Scientist: The target is a bacterial four helix bundle protein: MRNSNGYRNFIAWQKANFLAHFIYNITQKFPKEELFGLTSQMRRCALSVCANIAEGYSRKTSRDKGNFYHIAIGSLTELEFFIDFAFERKYITQSDYVKVLPIHIETAKVLRGLLKAT

The starting nanobody, numbered sequentially along its chain, is: EVQLVESGGGLVQAGGSLRLSCAASGSIASFPASGWYRQAPGKQRVVVASIINSGTTGYSNSVKGRFTISRDNAKNTVYLQMNSLKPEDTAVYYCWLLSQSLTEYWGQGTQVTVSS

This is the structural model for those sequences.
Amino acid sequence: MRNSNGYRNFIAWQKANFLAHFIYNITQKFPKEELFGLTSQMRRCALSVCANIAEGYSRKTSRDKGNFYHIAIGSLTELEFFIDFAFERKYITQSDYVKVLPIHIETAKVLRGLLKAT
Amino acid sequence: EVQLVESGGGLVQAGGSLRLSCAASGSIASFPASGWYRQAPGKQRVVVASIINSGTTGYSNSVKGRFTISRDNAKNTVYLQMNSLKPEDTAVYYCWLLSQSLTEYWGQGTQVTVSS
């Protein structure tokens, strides 16, 4: 049952959530043959960042929290590769690429800050 | 609802500079991203620069190194410093804000014309 914002109050989660929604928007334009390929993988990576931040929030010890935040960082790094690859394949327009890069960079900065403070 | 008003456009010789300003009617601090688009005659509107509320920037390859985007939350203004202008930079330049719900807000545009 939802009764408060919980992990939704984390800046790192908020940035990751915004990035995930943006990834969903740009991957809607991808070729149909990528639906179960690059589209699926990028969306999974983006959601994984959000999910692992939420999981780390709910854990009791700093070690447990840190383990999940490290997984989130790993998913964000994997997403970086997919963004660049999709751009090289011309699935991502120059306009969307210029927009998504700073969003991804900021999410990485804030998430690393969360880990450091943990 | 925010309204955006661009200014600073005009006619300039190739190699010259212009600074565009985008004044917002309300606070821009709550907008995760902002930017400048341009639309050249007969072409689609495309982004040339973006900046998020933390100050991180992105640039299209055609303007990288020549244009600088900045954001002043205290003045609710987004700027585009355009240096080393070329005739291919001739376009209507539009200010753009992106809300947390991914709603886009646009200015009316300002004409930039670069003569050879």

All structures and outcomes here come from computation, not from experiment.

The first trial is P32D+L98V. The binder's P32, in CDR1, rests on target F18, and its L98, in CDR3, lies against F18 and F22. What happens?

Colleague: The pair ranks far worse than the starting design, our template for now. No reliable pose emerges. A carboxylate beside an aromatic ring and a shorter side chain could both weaken nonpolar packing, but this trial cannot separate them.

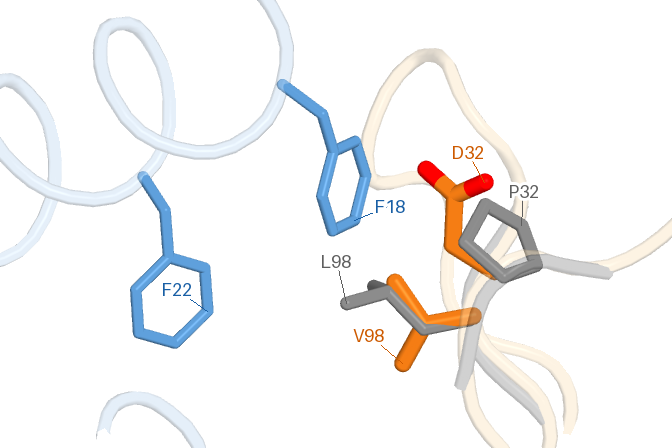
P32D+L98V overlaid on the template's pose near target F18 and F22, with old side chains gray, new ones orange and target residues blue. Dashes in these pictures mark polar contacts in a single prediction; only those that persist from model to model count as bonds in the text.

Scientist: What about S50R? This CDR2 serine hydrogen-bonds to the backbone of target V98.

Colleague: It is predicted to destabilize the complex greatly, and the binding geometry becomes uncertain. A serine that reaches the target's backbone probably sits in a tight space, with little room for arginine.

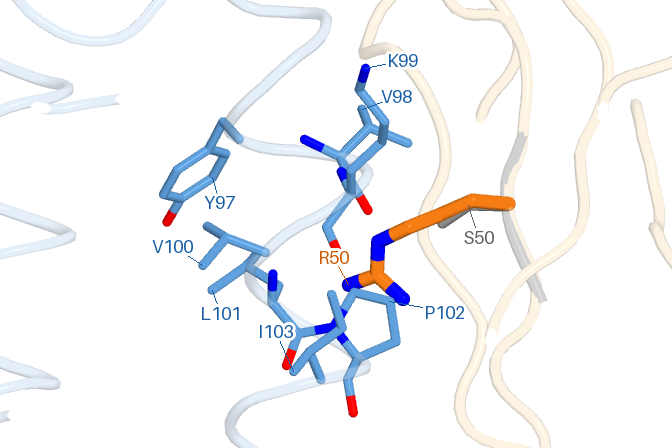
S50R overlaid on the template's pose, beside target residues Y97 through I103.

Scientist: And P32K alone, replacing the proline that touches target F18?

Colleague: Predicted binding is reduced, with no dependable placement of the nanobody. Lysine may bring an unwelcome charge to a nonpolar patch, and it gives up proline's restraint on the loop.

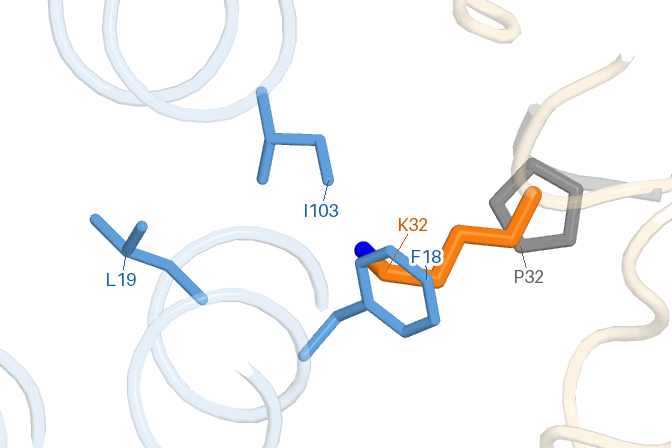
P32K overlaid on the template's pose, with target F18, L19 and I103.

Scientist: In CDR2, T56 sits against target P102 and I105. How does T56S fare?

Colleague: It ranks worse, and its pose is too uncertain to read contacts from. Serine keeps the hydroxyl but lacks the methyl group, which suggests that the nonpolar part of threonine is what matters here.

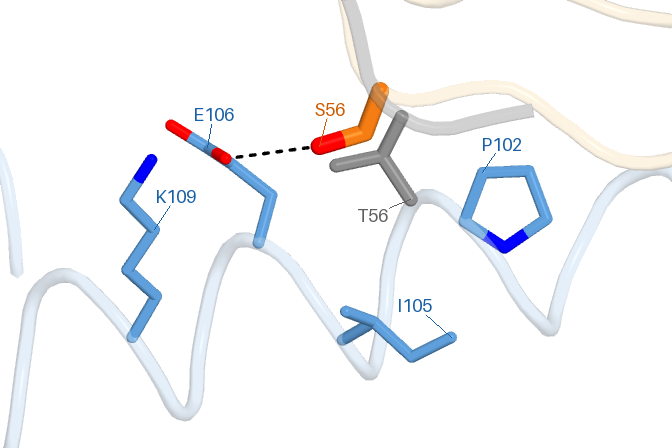
T56S with target P102, I105, E106 and K109.

Scientist: Next is S54G+T56I. The binder's S54 touches and hydrogen-bonds to target E106, while T56 meets P102 and I105.

Colleague: Together they are predicted to improve binding, and this becomes the template. G54 only grazes E106, but I56 covers target P102, I105 and E106, and the binder's L102 gains contact with target N25. More nonpolar surface at 56 would fit the T56S result, though the glycine may also contribute.

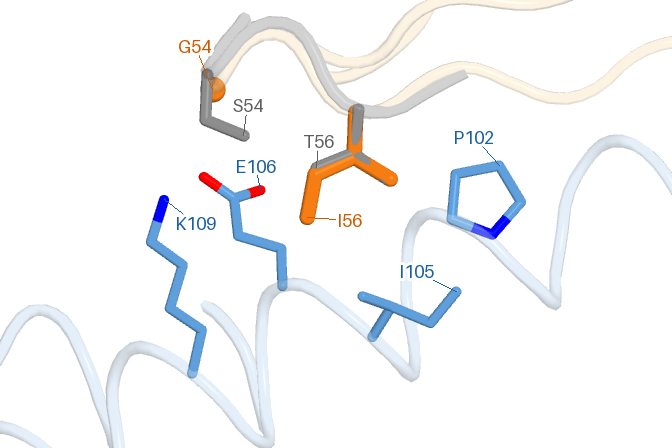
S54G+T56I with target P102, I105, E106 and K109.

Scientist: That binder L102, in CDR3, now lies across target F18, H21, F22 and N25. What does L102H do?

Colleague: Predicted binding is essentially unchanged, so leucine stays. Histidine keeps F18, H21 and F22 and loses N25. Its flat ring seems an adequate substitute against this aromatic patch.

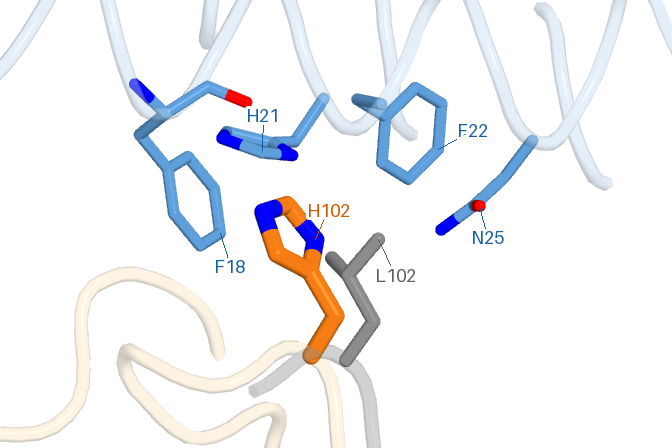
L102H with target F18, H21, F22 and N25.

Scientist: A33 in CDR1 has no consistent contact with the target. What comes of A33L?

Colleague: The nanobody is predicted to bind much more tightly, and L33 joins the template. The leucine packs against target K99, as the binder's S50 now does too, while the salt bridge from binder E104 to K99 disappears. Lysine has a long hydrocarbon stem, and filling the space beside it plausibly outweighs the lost charge pair.

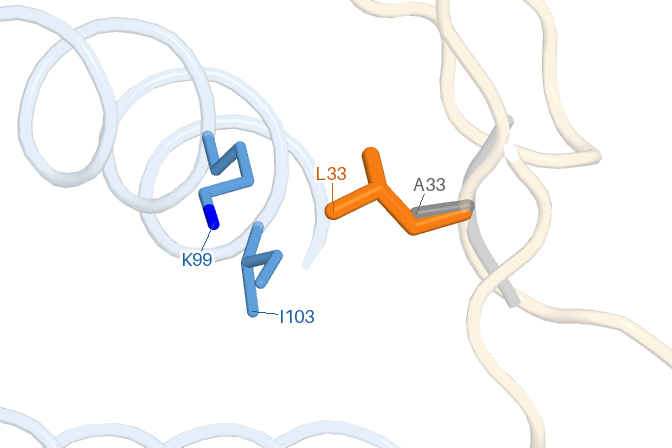
A33L with target K99 and I103.

Scientist: How about N53D? In the current template, this CDR2 asparagine holds no lasting contact.

Colleague: It ranks about the same and is not kept. The aspartate forms a salt bridge with target K15 but also sits near the negative E106, so attraction and repulsion may cancel.

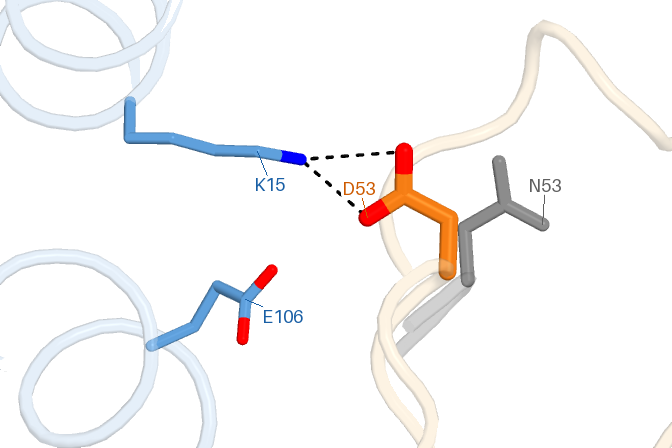
N53D with target K15 and E106.

Scientist: Then S50W, where the serine bonds to the backbone of target V98 and touches V98 and K99?

Colleague: Predicted binding is sharply reduced. Tryptophan leans on target P102 instead, and the backbone bond is gone. In the framework, Y37 loses its hydrogen bond to target K99 and V47 loses hold of target S95. The bulky ring probably pushes this face away, and the return of the E104 salt bridge does not make up for it.

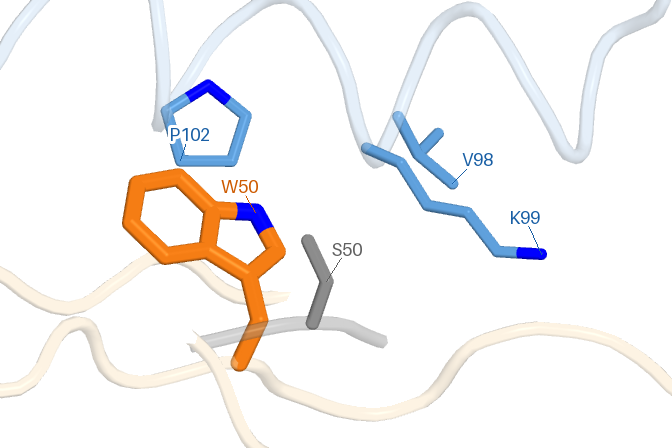
S50W with target V98, K99 and P102.

Scientist: P32I+L98G changes the binder's proline on target F18 and its leucine on F18 and F22. How does that rank?

Colleague: Far worse. I32 still reaches F18, but G98 makes no stable contact, and binder S50 packs less against the target. Binder N53 gains a hydrogen bond to K15, and E104 pairs with K99. Uncovering the phenylalanines is the likelier cost, although the mutations are not isolated.

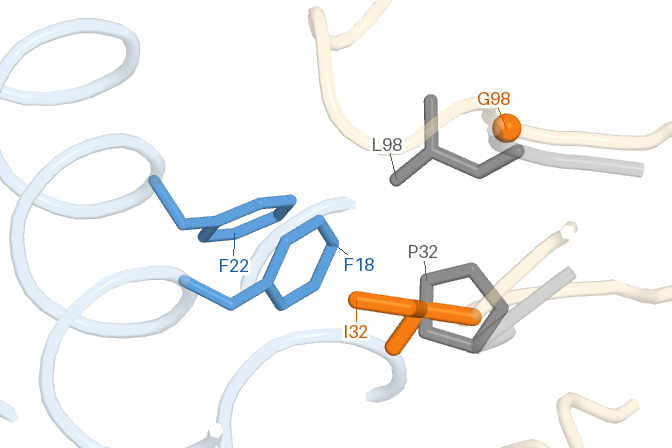
P32I+L98G with target F18 and F22.

Scientist: And S50T+L98R? These replace the serine at target V98 and K99, and the leucine on F18 and F22.

Colleague: The combination is predicted to impair binding severely and yields no trustworthy pose. Threonine's branch might crowd the target's backbone, or arginine's charge might suit the phenylalanines poorly. Either or both could be responsible.

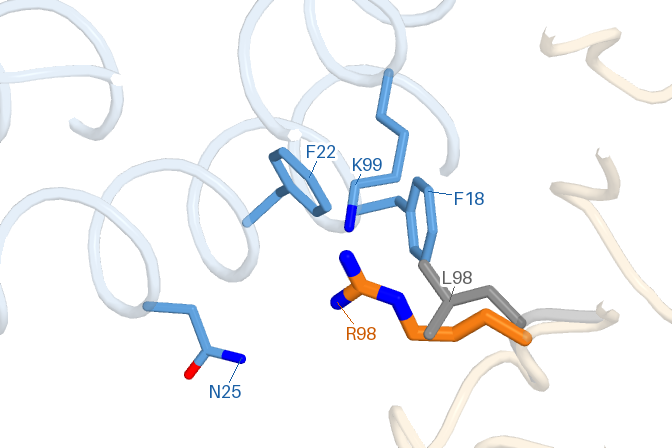
L98R overlaid on the template's pose, with target F18, F22, N25 and K99.

Scientist: The binder's L33 rests against target K99. What does L33F give?

Colleague: A variant that ranks far worse, with no well-defined docking. Since leucine beats both alanine and phenylalanine, the space probably has a size or shape limit that a rigid ring exceeds.

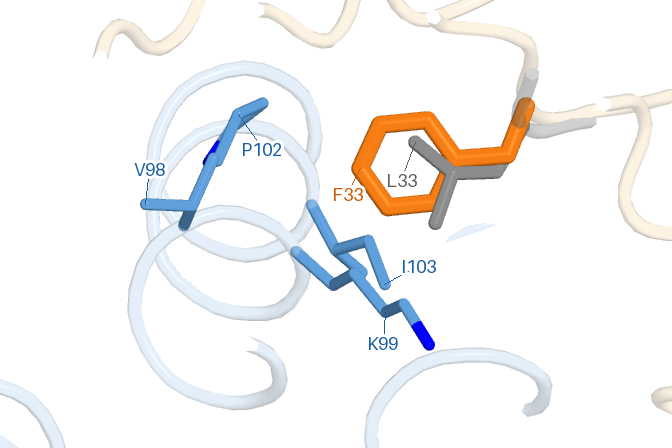
L33F with target V98, K99, P102 and I103.

Scientist: What of T57P, at a CDR2 threonine that only brushes target P102?

Colleague: Predicted binding hardly moves, and the template stands. Proline makes the same marginal contact, and binder S50 loses its packing on target V98. Position 57 appears to contribute little directly.

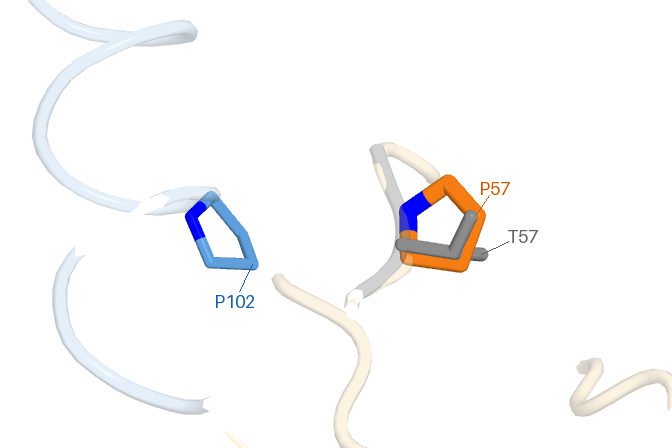
T57P with target P102.

Scientist: Now I52T. This CDR2 isoleucine lies against target P102, I103 and E106.

Colleague: It is predicted to stabilize the complex and is carried forward. Threonine still contacts P102 and E106, and adds a hydrogen bond to E106. The binder's G54 backbone also bonds to E106, N53 bonds to target K15, and L33 reaches target I103. Binder S50 and L102 give up packing on V98 and N25, respectively. A smaller, polar side chain likely lets the loop settle around the glutamate.

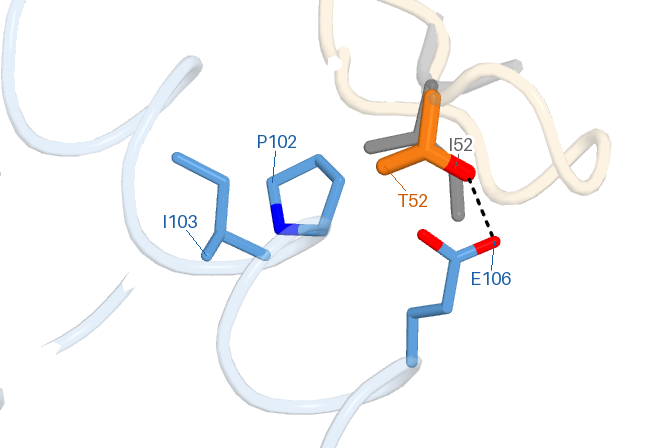
I52T with target P102, I103 and E106.

Scientist: What does L98V do by itself, given that the leucine spans target F18 and F22?

Colleague: It ranks level with the template and is not adopted. Valine touches only F18, but binder L33 now reaches F18 too, and binder Q100 bonds to the backbone of target Q14, perhaps compensating. This points toward P32D as the main problem in the first trial, though the template has changed since.

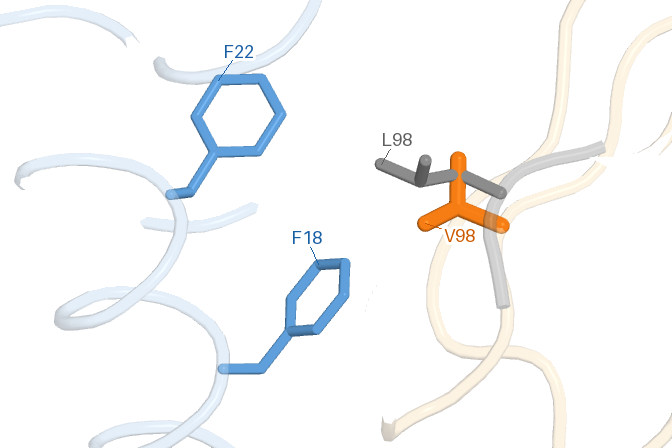
L98V with target F18 and F22.

Scientist: And L102I, for the binder's leucine on target F18, H21 and F22?

Colleague: Again, predicted binding is about unchanged, so leucine remains. Isoleucine keeps all three and adds target N25, while binder L33 picks up F18. As with histidine, the position seems tolerant of different shapes, and extra contacts need not bring a gain.

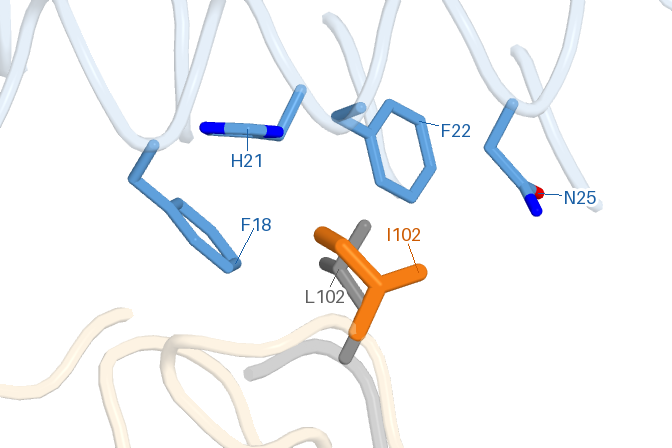
L102I with target F18, H21, F22 and N25.

Scientist: Consider S50K+L98M. The serine bonds to the backbone of target V98 and touches K99, and the leucine covers F18 and F22.

Colleague: This variant is predicted to bind far more weakly. Methionine preserves both phenylalanine contacts. K50 packs on target V98 and K99 without the backbone bond, and the framework links from Y37 to K99 and V47 to S95 vanish, even as E104 regains its salt bridge. The resemblance to S50W implicates the lysine, without proving it.

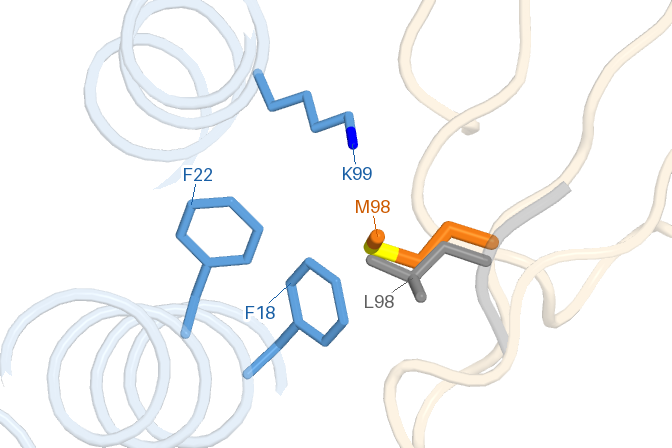
L98M with target F18, F22 and K99.

Scientist: How does I56Y+G58L do? In CDR2, I56 contacts target P102, I105 and E106, while G58 just skims V98 and P102.

Colleague: It ranks worse. Tyrosine keeps P102 and I105 but loses E106, and L58 meets target L101 and P102. Binder L33 trades target I103 for P102, and the hydrogen bonds from framework Y37 and V47 are lost. The added bulk may tilt the nanobody, though I cannot say which mutation matters more.

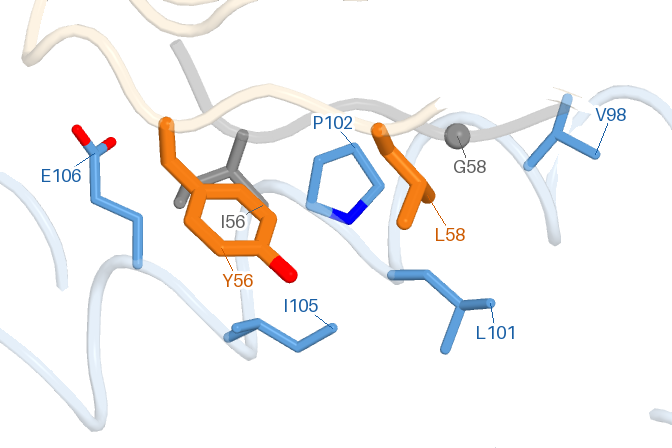
I56Y+G58L with target V98, L101, P102, I105 and E106.

Scientist: And S50I+G58P? The serine has its bond to target V98 and its contact with K99, and the glycine lies loosely by V98 and P102.

Colleague: The pair is predicted to impair binding, so the template is retained. I50 packs against target V98 and K99, and P58 against P102, but the backbone bond goes, along with Y37's bond to K99 and V47's grip on S95. The E104 salt bridge reappears. New packing seemingly cannot replace those anchors, although proline may share the blame.

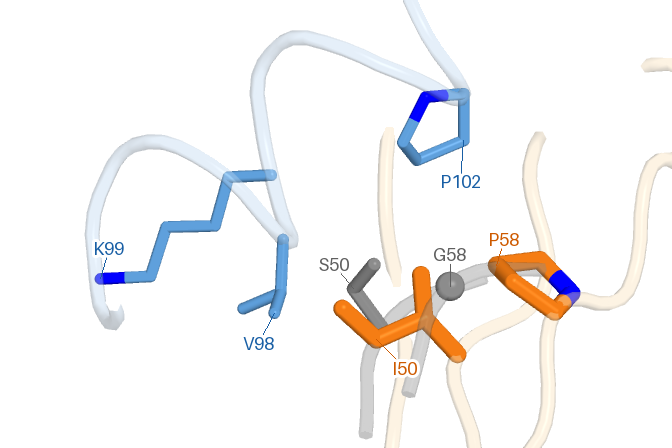
S50I+G58P with target V98, K99 and P102.

Scientist: Which design is best overall?

Colleague: The template carrying A33L+I52T+S54G+T56I. It ranks far better than the start, and its interface is predicted with confidence.

Its sequence is: EVQLVESGGGLVQAGGSLRLSCAASGSIASFPLSGWYRQAPGKQRVVVASITNGGITGYSNSVKGRFTISRDNAKNTVYLQMNSLKPEDTAVYYCWLLSQSLTEYWGQGTQVTVSS

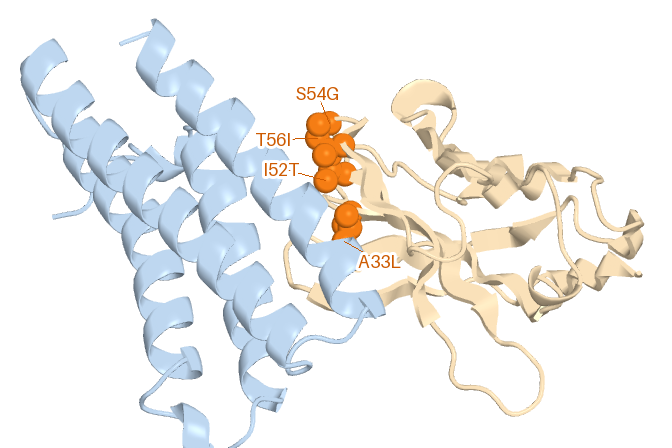
The whole final complex, with the target pale blue, the binder pale orange and side chains that differ from the start as orange spheres.

Scientist: So what does this target want from a binder?

Colleague: The predictions favor nonpolar cover on two helical surfaces, held by a few well-placed hydrogen bonds. At target F18, H21 and F22, they favor proline at binder 32 and leucines at 98 and 102. Valine is tolerated at 98, and histidine or isoleucine at 102. Variants with a charge at 32, or glycine or arginine at 98, all rank worse, though most carry a second mutation.

Along the target helix from S95 to E106, they favor leucine at binder 33 beside K99 and I103, with W96 also on K99. Threonine at 52 supplies a hydrogen bond to E106, N53 supplies one to K15, and isoleucine at 56, introduced together with glycine at 54, covers P102 and I105.

Above all, they favor keeping the binder's small S50 against the target's backbone, with framework Y37 and V47 seated on K99 and S95. Every variant that replaces S50 ranks worse. Avoid bulk there, phenylalanine at 33, serine at 56 and enlarging 56 and 58 together, and do not count on a salt bridge to offset a poorer fit.